User: The target is the ribosomal silencing factor RsfS from Gammaproteobacteria. Its site is mostly helical, with a few loop residues, and the binder is an antibody Fv.

Target sequence: MQGKALQDFVIDKIDDLKGQDIVAIDVHGKSSITDCMIICTGTSTRHVMSIADHVVQESRAAGMLPLGVEGEAAADWIVVDLGDVMVHVMQEESRRLYELEKTLELMREVAAGGRWHQNAGLGTDRL

Starting design: VH: QVQLVQSGAEVKKPGASVKVSCKAFGYPFFLLLIHWVRQAPGQGLEWVGWIDSNDGETNYAQKFQGRVTMTRDTSISTAYMELSRLRSDDTAVYYCARSYALAGYLDIWGQGTMVTVSS VL: DIQMTQSPSSVSASVGDRVTIACRASESVGNELNWYQQRPGKAPQLLIYAASKLQSGVPSRFSGSGSGTDFTLTINSLQPEDFATYYCQQDDETPYTFGGGTKLEIK

Model: All structures and binding effects here are computed predictions, not laboratory measurements. Numbering runs sequentially along each chain, without an antibody scheme. Each mutant is built on and compared with the baseline, the best design so far.

User: Is heavy Y100F a gain-of-affinity substitution?

Model: No, predicted affinity falls sharply. In CDR-H3, the tyrosine lies against target L17, S50, D53 and H54 and hydrogen-bonds to D53. Phenylalanine keeps the ring without the hydroxyl, but the mutant has no reliable pose, so the cause is uncertain.

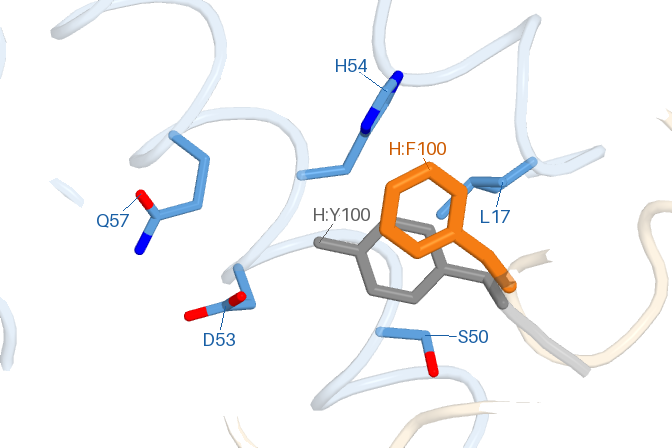
Heavy Y100F near target L17, S50, D53 and H54, with the old side chain gray, the new one orange and target residues blue. Only one of the repeated predictions is pictured each time, with dashes for its possible hydrogen bonds; the discussion ignores those that don't recur across predictions.

User: Which binds more tightly, heavy L31I or the baseline?

Model: The baseline is predicted to. This CDR-H1 leucine only grazes target R46 and S50. Isoleucine branches nearer the backbone, but the mutant cannot be placed confidently, and those slight contacts don't explain the loss.

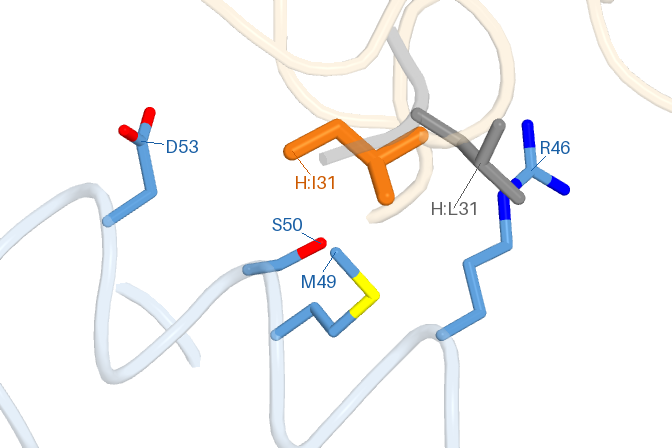
Heavy L31I beside target R46, M49, S50 and D53.

User: True or false: heavy L102Y weakens binding.

Model: False, modelled binding strengthens, and this mutant becomes the baseline. The CDR-H3 leucine rests on target H47. Tyrosine spreads across R46, H47 and S50 and hydrogen-bonds to S44 and the H47 backbone, so a ring with a polar tip seems to suit this patch. Heavy Y27 also gains packing against target D53.

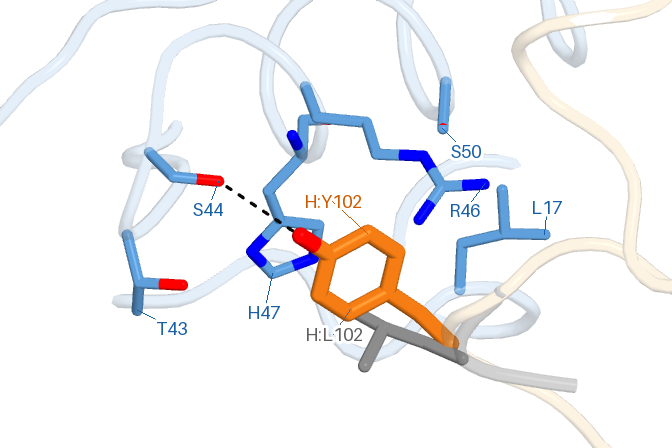
Heavy L102Y with target S44, R46, H47 and S50.

User: Does heavy G26H raise affinity?

Model: No, computed affinity drops steeply. This CDR-H1 glycine has no steady target contact, and the mutant's placement is uncertain. The loop may need a backbone shape that glycine adopts more easily.

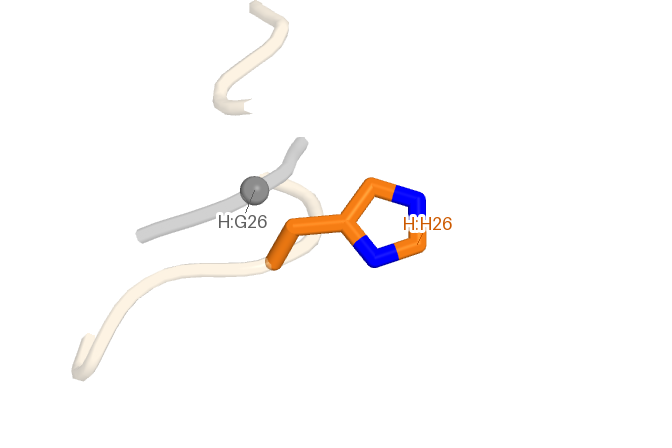
Heavy G26H, with no target residue near enough to draw.

User: Compare heavy D52P with the baseline: which binds more tightly?

Model: The baseline, by a wide predicted margin. The CDR-H2 aspartate forms a salt bridge with target R46, whereas the mutant yields no dependable pose. Proline removes the charge and restricts the backbone, and either could matter.

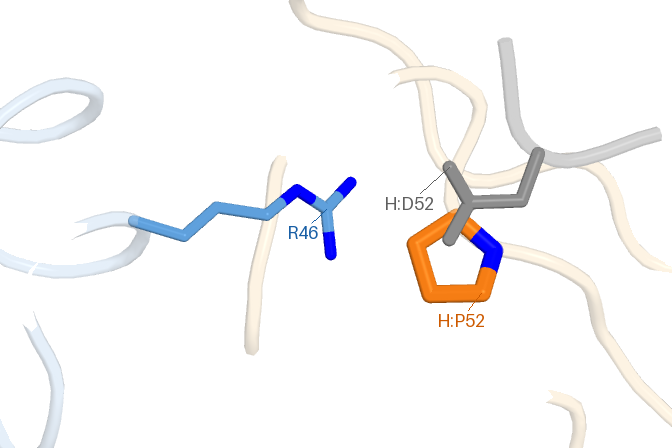
Heavy D52P and target R46.

User: True or false: heavy Y27W makes a weaker binder.

Model: False; predicted binding barely shifts, and the baseline stays. The CDR-H1 tyrosine hydrogen-bonds to target D53 and leans on D53 and Q57, while tryptophan only brushes Q57. Those tyrosine contacts appear dispensable.

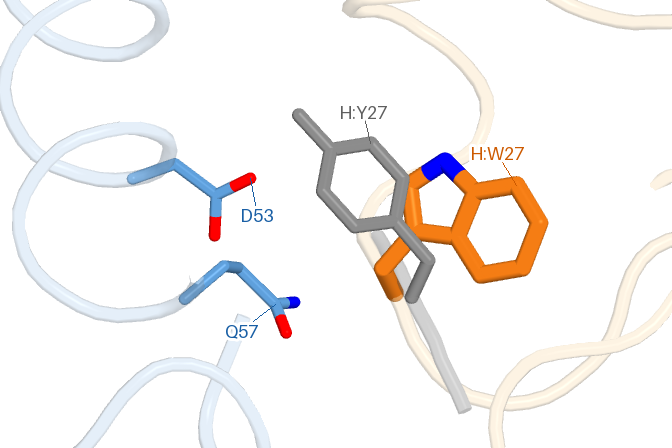
Heavy Y27W near target D53 and Q57.

User: Is light K53I a gain-of-affinity substitution?

Model: No, it greatly reduces expected affinity. This CDR-L2 lysine makes salt bridges with target D12, D15 and D16. Isoleucine cannot balance that acidic cluster, a likely reason for the loss, though the mutant's own contacts are unresolved.

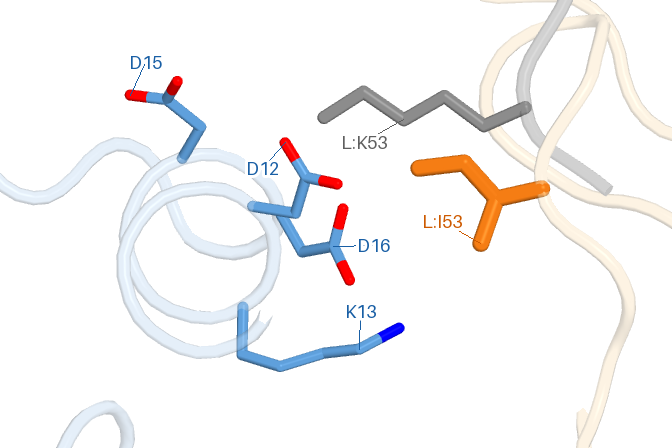
Light K53I with target D12, K13, D15 and D16.

User: Which holds the target more tightly, heavy Y102I or the baseline?

Model: Neither; they are predicted to be about equivalent, so tyrosine stays. Isoleucine gives up the hydrogen bonds to target S44 and H47 but nestles against L17, K18 and H47. Different packing may compensate.

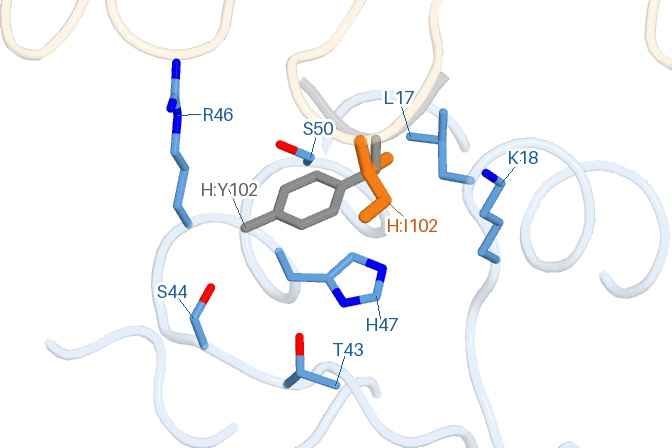
Heavy Y102I among target L17, K18, S44 and H47.

User: True or false: heavy Y102G weakens binding.

Model: True, modelled binding is far weaker, with no trustworthy pose. Glycine has no side chain to cover target R46, H47 and S50 or to pack elsewhere as isoleucine does, which suggests this position needs bulk.

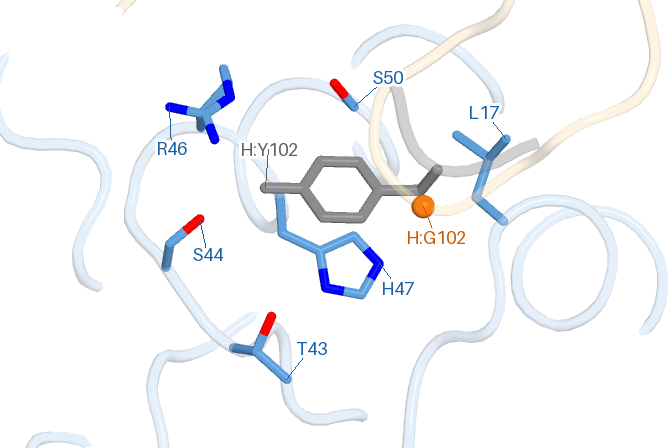
Heavy Y102G beside target S44, R46, H47 and S50.

User: Does heavy L32F increase affinity?

Model: Yes, predicted affinity improves greatly, and the substitution joins heavy L102Y in the baseline. The CDR-H1 leucine skims target R46; phenylalanine skims R46 and D53, while heavy Y27 loses its packing against target D53. These contacts don't explain such a large gain. The ring might help shape the binding loops.

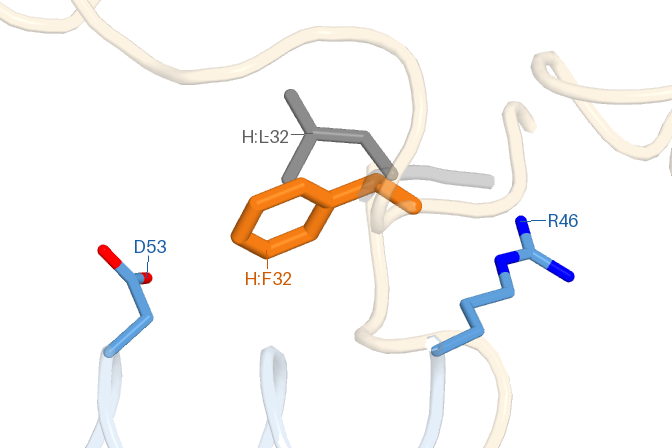
Heavy L32F near target R46 and D53.

User: Between heavy Y100L and this baseline, which binds more tightly?

Model: The baseline is predicted to, by far. Its tyrosine sits against target L17, S50, D53 and H54, hydrogen-bonding to D53 and the H54 backbone. Leucine's branched, nonpolar side chain may fit this largely polar patch poorly, but there is no reliable pose to check.

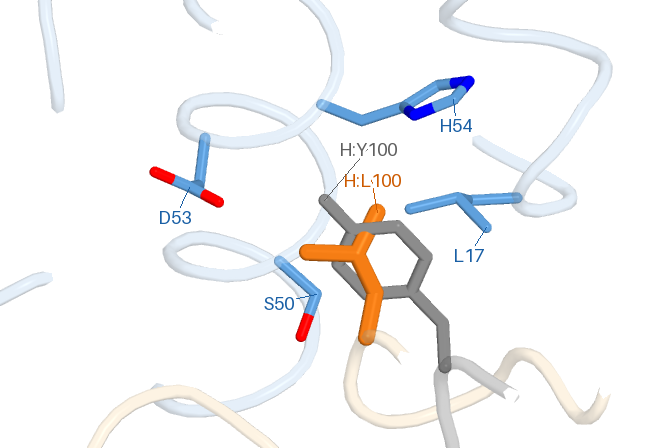
Heavy Y100L with target L17, S50, D53 and H54.

User: True or false: heavy Y102R makes a weaker binder.

Model: True, it is predicted to be much weaker. Arginine still meets target H47 and hydrogen-bonds to T43, but loses tyrosine's hydrogen bonds and its packing with L17, R46 and S50. A positive charge near target R46 may add to the cost.

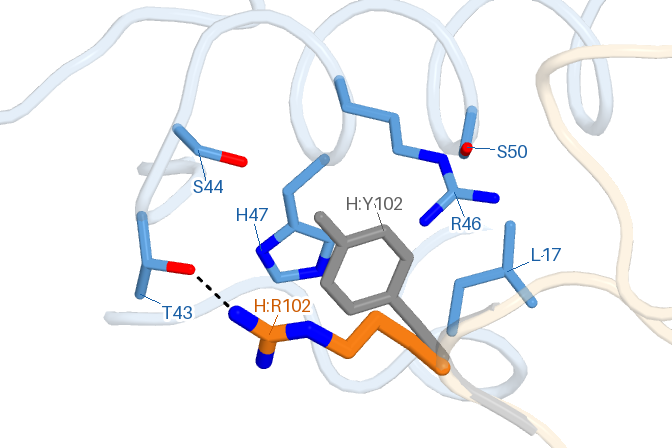
Heavy Y102R among target L17, T43, R46, H47 and S50.

User: Is heavy Y100S a gain-of-affinity substitution?

Model: No, computed affinity is essentially unchanged, and the baseline keeps tyrosine. Serine retains only the packing with target L17. Heavy L31 also loses packing against target S50, and light K53 against target D12. The contacts don't explain why serine is tolerated when phenylalanine and leucine are not. Serine and tyrosine both carry a hydroxyl, so polarity may matter more than size.

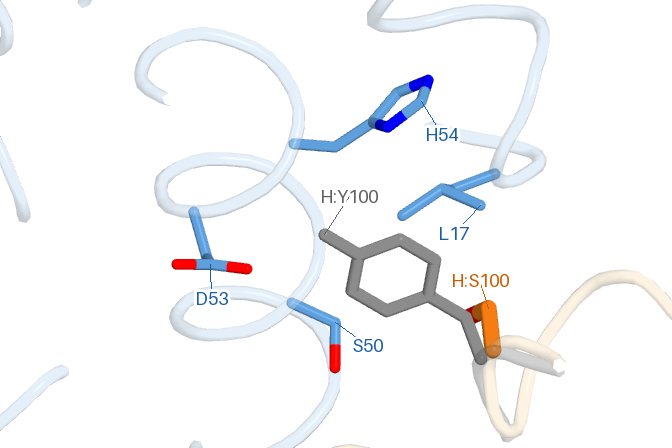
Heavy Y100S near target L17, S50, D53 and H54.

User: Compare heavy D52Y with the baseline: which binds more tightly?

Model: The baseline, by a large computed margin. Tyrosine is bulky and neutral and cannot replace the salt bridge to target R46. The mutant's pose is uncertain, but this result and the proline one both suggest that the negative charge matters.

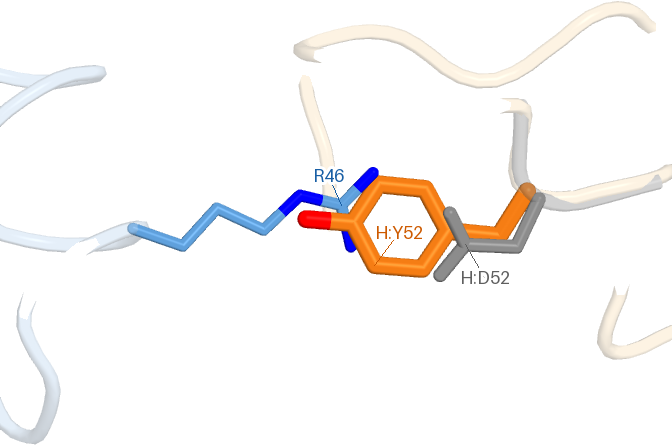
Heavy D52Y and target R46, with the mutant laid onto the baseline's pose.

User: True or false: heavy F32E weakens binding.

Model: True, expected binding is far weaker. In place of a ring lightly touching target R46 and D53, glutamate brings a negative charge close to D53. Repulsion and loss of the ring probably both contribute. Light K53 also loses packing against target D12.

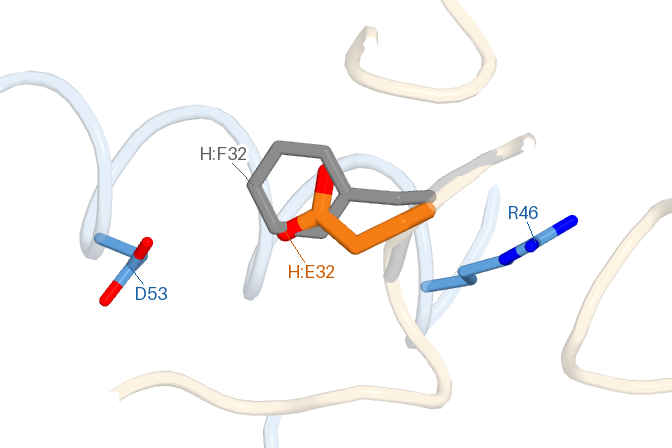
Heavy F32E beside target R46 and D53.

User: Does heavy P28R raise affinity?

Model: Yes, predicted affinity improves, and this mutant becomes the baseline. The CDR-H1 proline makes only glancing contact with target D53. Arginine lies against D53 and forms salt bridges with it and E72, so a long, positive side chain appears to complement this acidic patch.

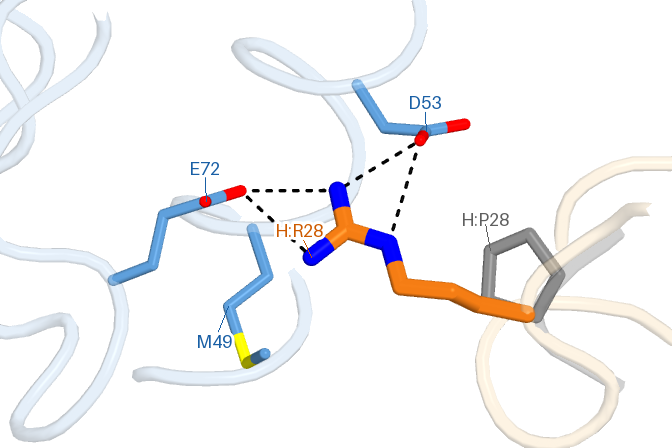
Heavy P28R with target M49, D53 and E72.

User: Which design ranks highest overall?

Model: The one carrying heavy P28R, L32F and L102Y. It is predicted to bind far better than the starting design, and its interface is modelled with confidence.

Final design: VH: QVQLVQSGAEVKKPGASVKVSCKAFGYRFFLFLIHWVRQAPGQGLEWVGWIDSNDGETNYAQKFQGRVTMTRDTSISTAYMELSRLRSDDTAVYYCARSYAYAGYLDIWGQGTMVTVSS VL: DIQMTQSPSSVSASVGDRVTIACRASESVGNELNWYQQRPGKAPQLLIYAASKLQSGVPSRFSGSGSGTDFTLTINSLQPEDFATYYCQQDDETPYTFGGGTKLEIK

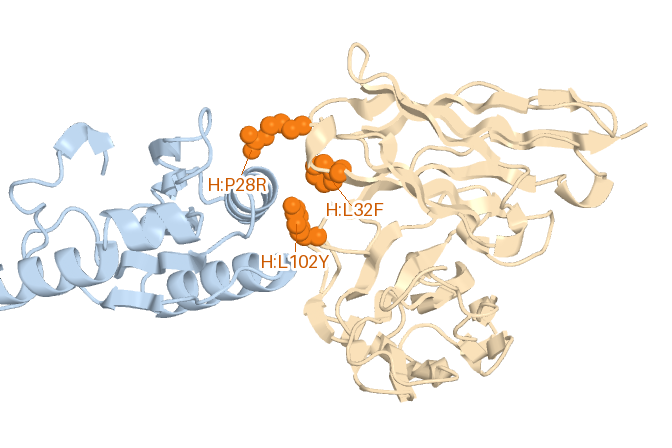
The whole final complex, with the target pale blue, the binder pale orange and the side chains that differ from the start as orange spheres.

User: What does this target want from a binder?

Model: The predictions favor complementary charges: arginine at heavy 28 for target D53 and E72, aspartate at heavy 52 for target R46, and lysine at light 53 for target D12, D15 and D16.

They also favor uncharged bulk at heavy 102 against target H47, where tyrosine outperforms leucine and isoleucine roughly matches tyrosine. Heavy 32 does best with phenylalanine despite little direct contact. Heavy 100 accepts tyrosine or serine, while heavy G26 and L31 are best kept. Light E32 with target K18, light Y49 with target K13 and D16, and light S56 with target E58 add polar contacts, though no mutant tests them.

The predictions weigh against removing the charges at heavy 52 or light 53, placing glutamate at heavy 32, using glycine or arginine at heavy 102, and putting phenylalanine or leucine at heavy 100.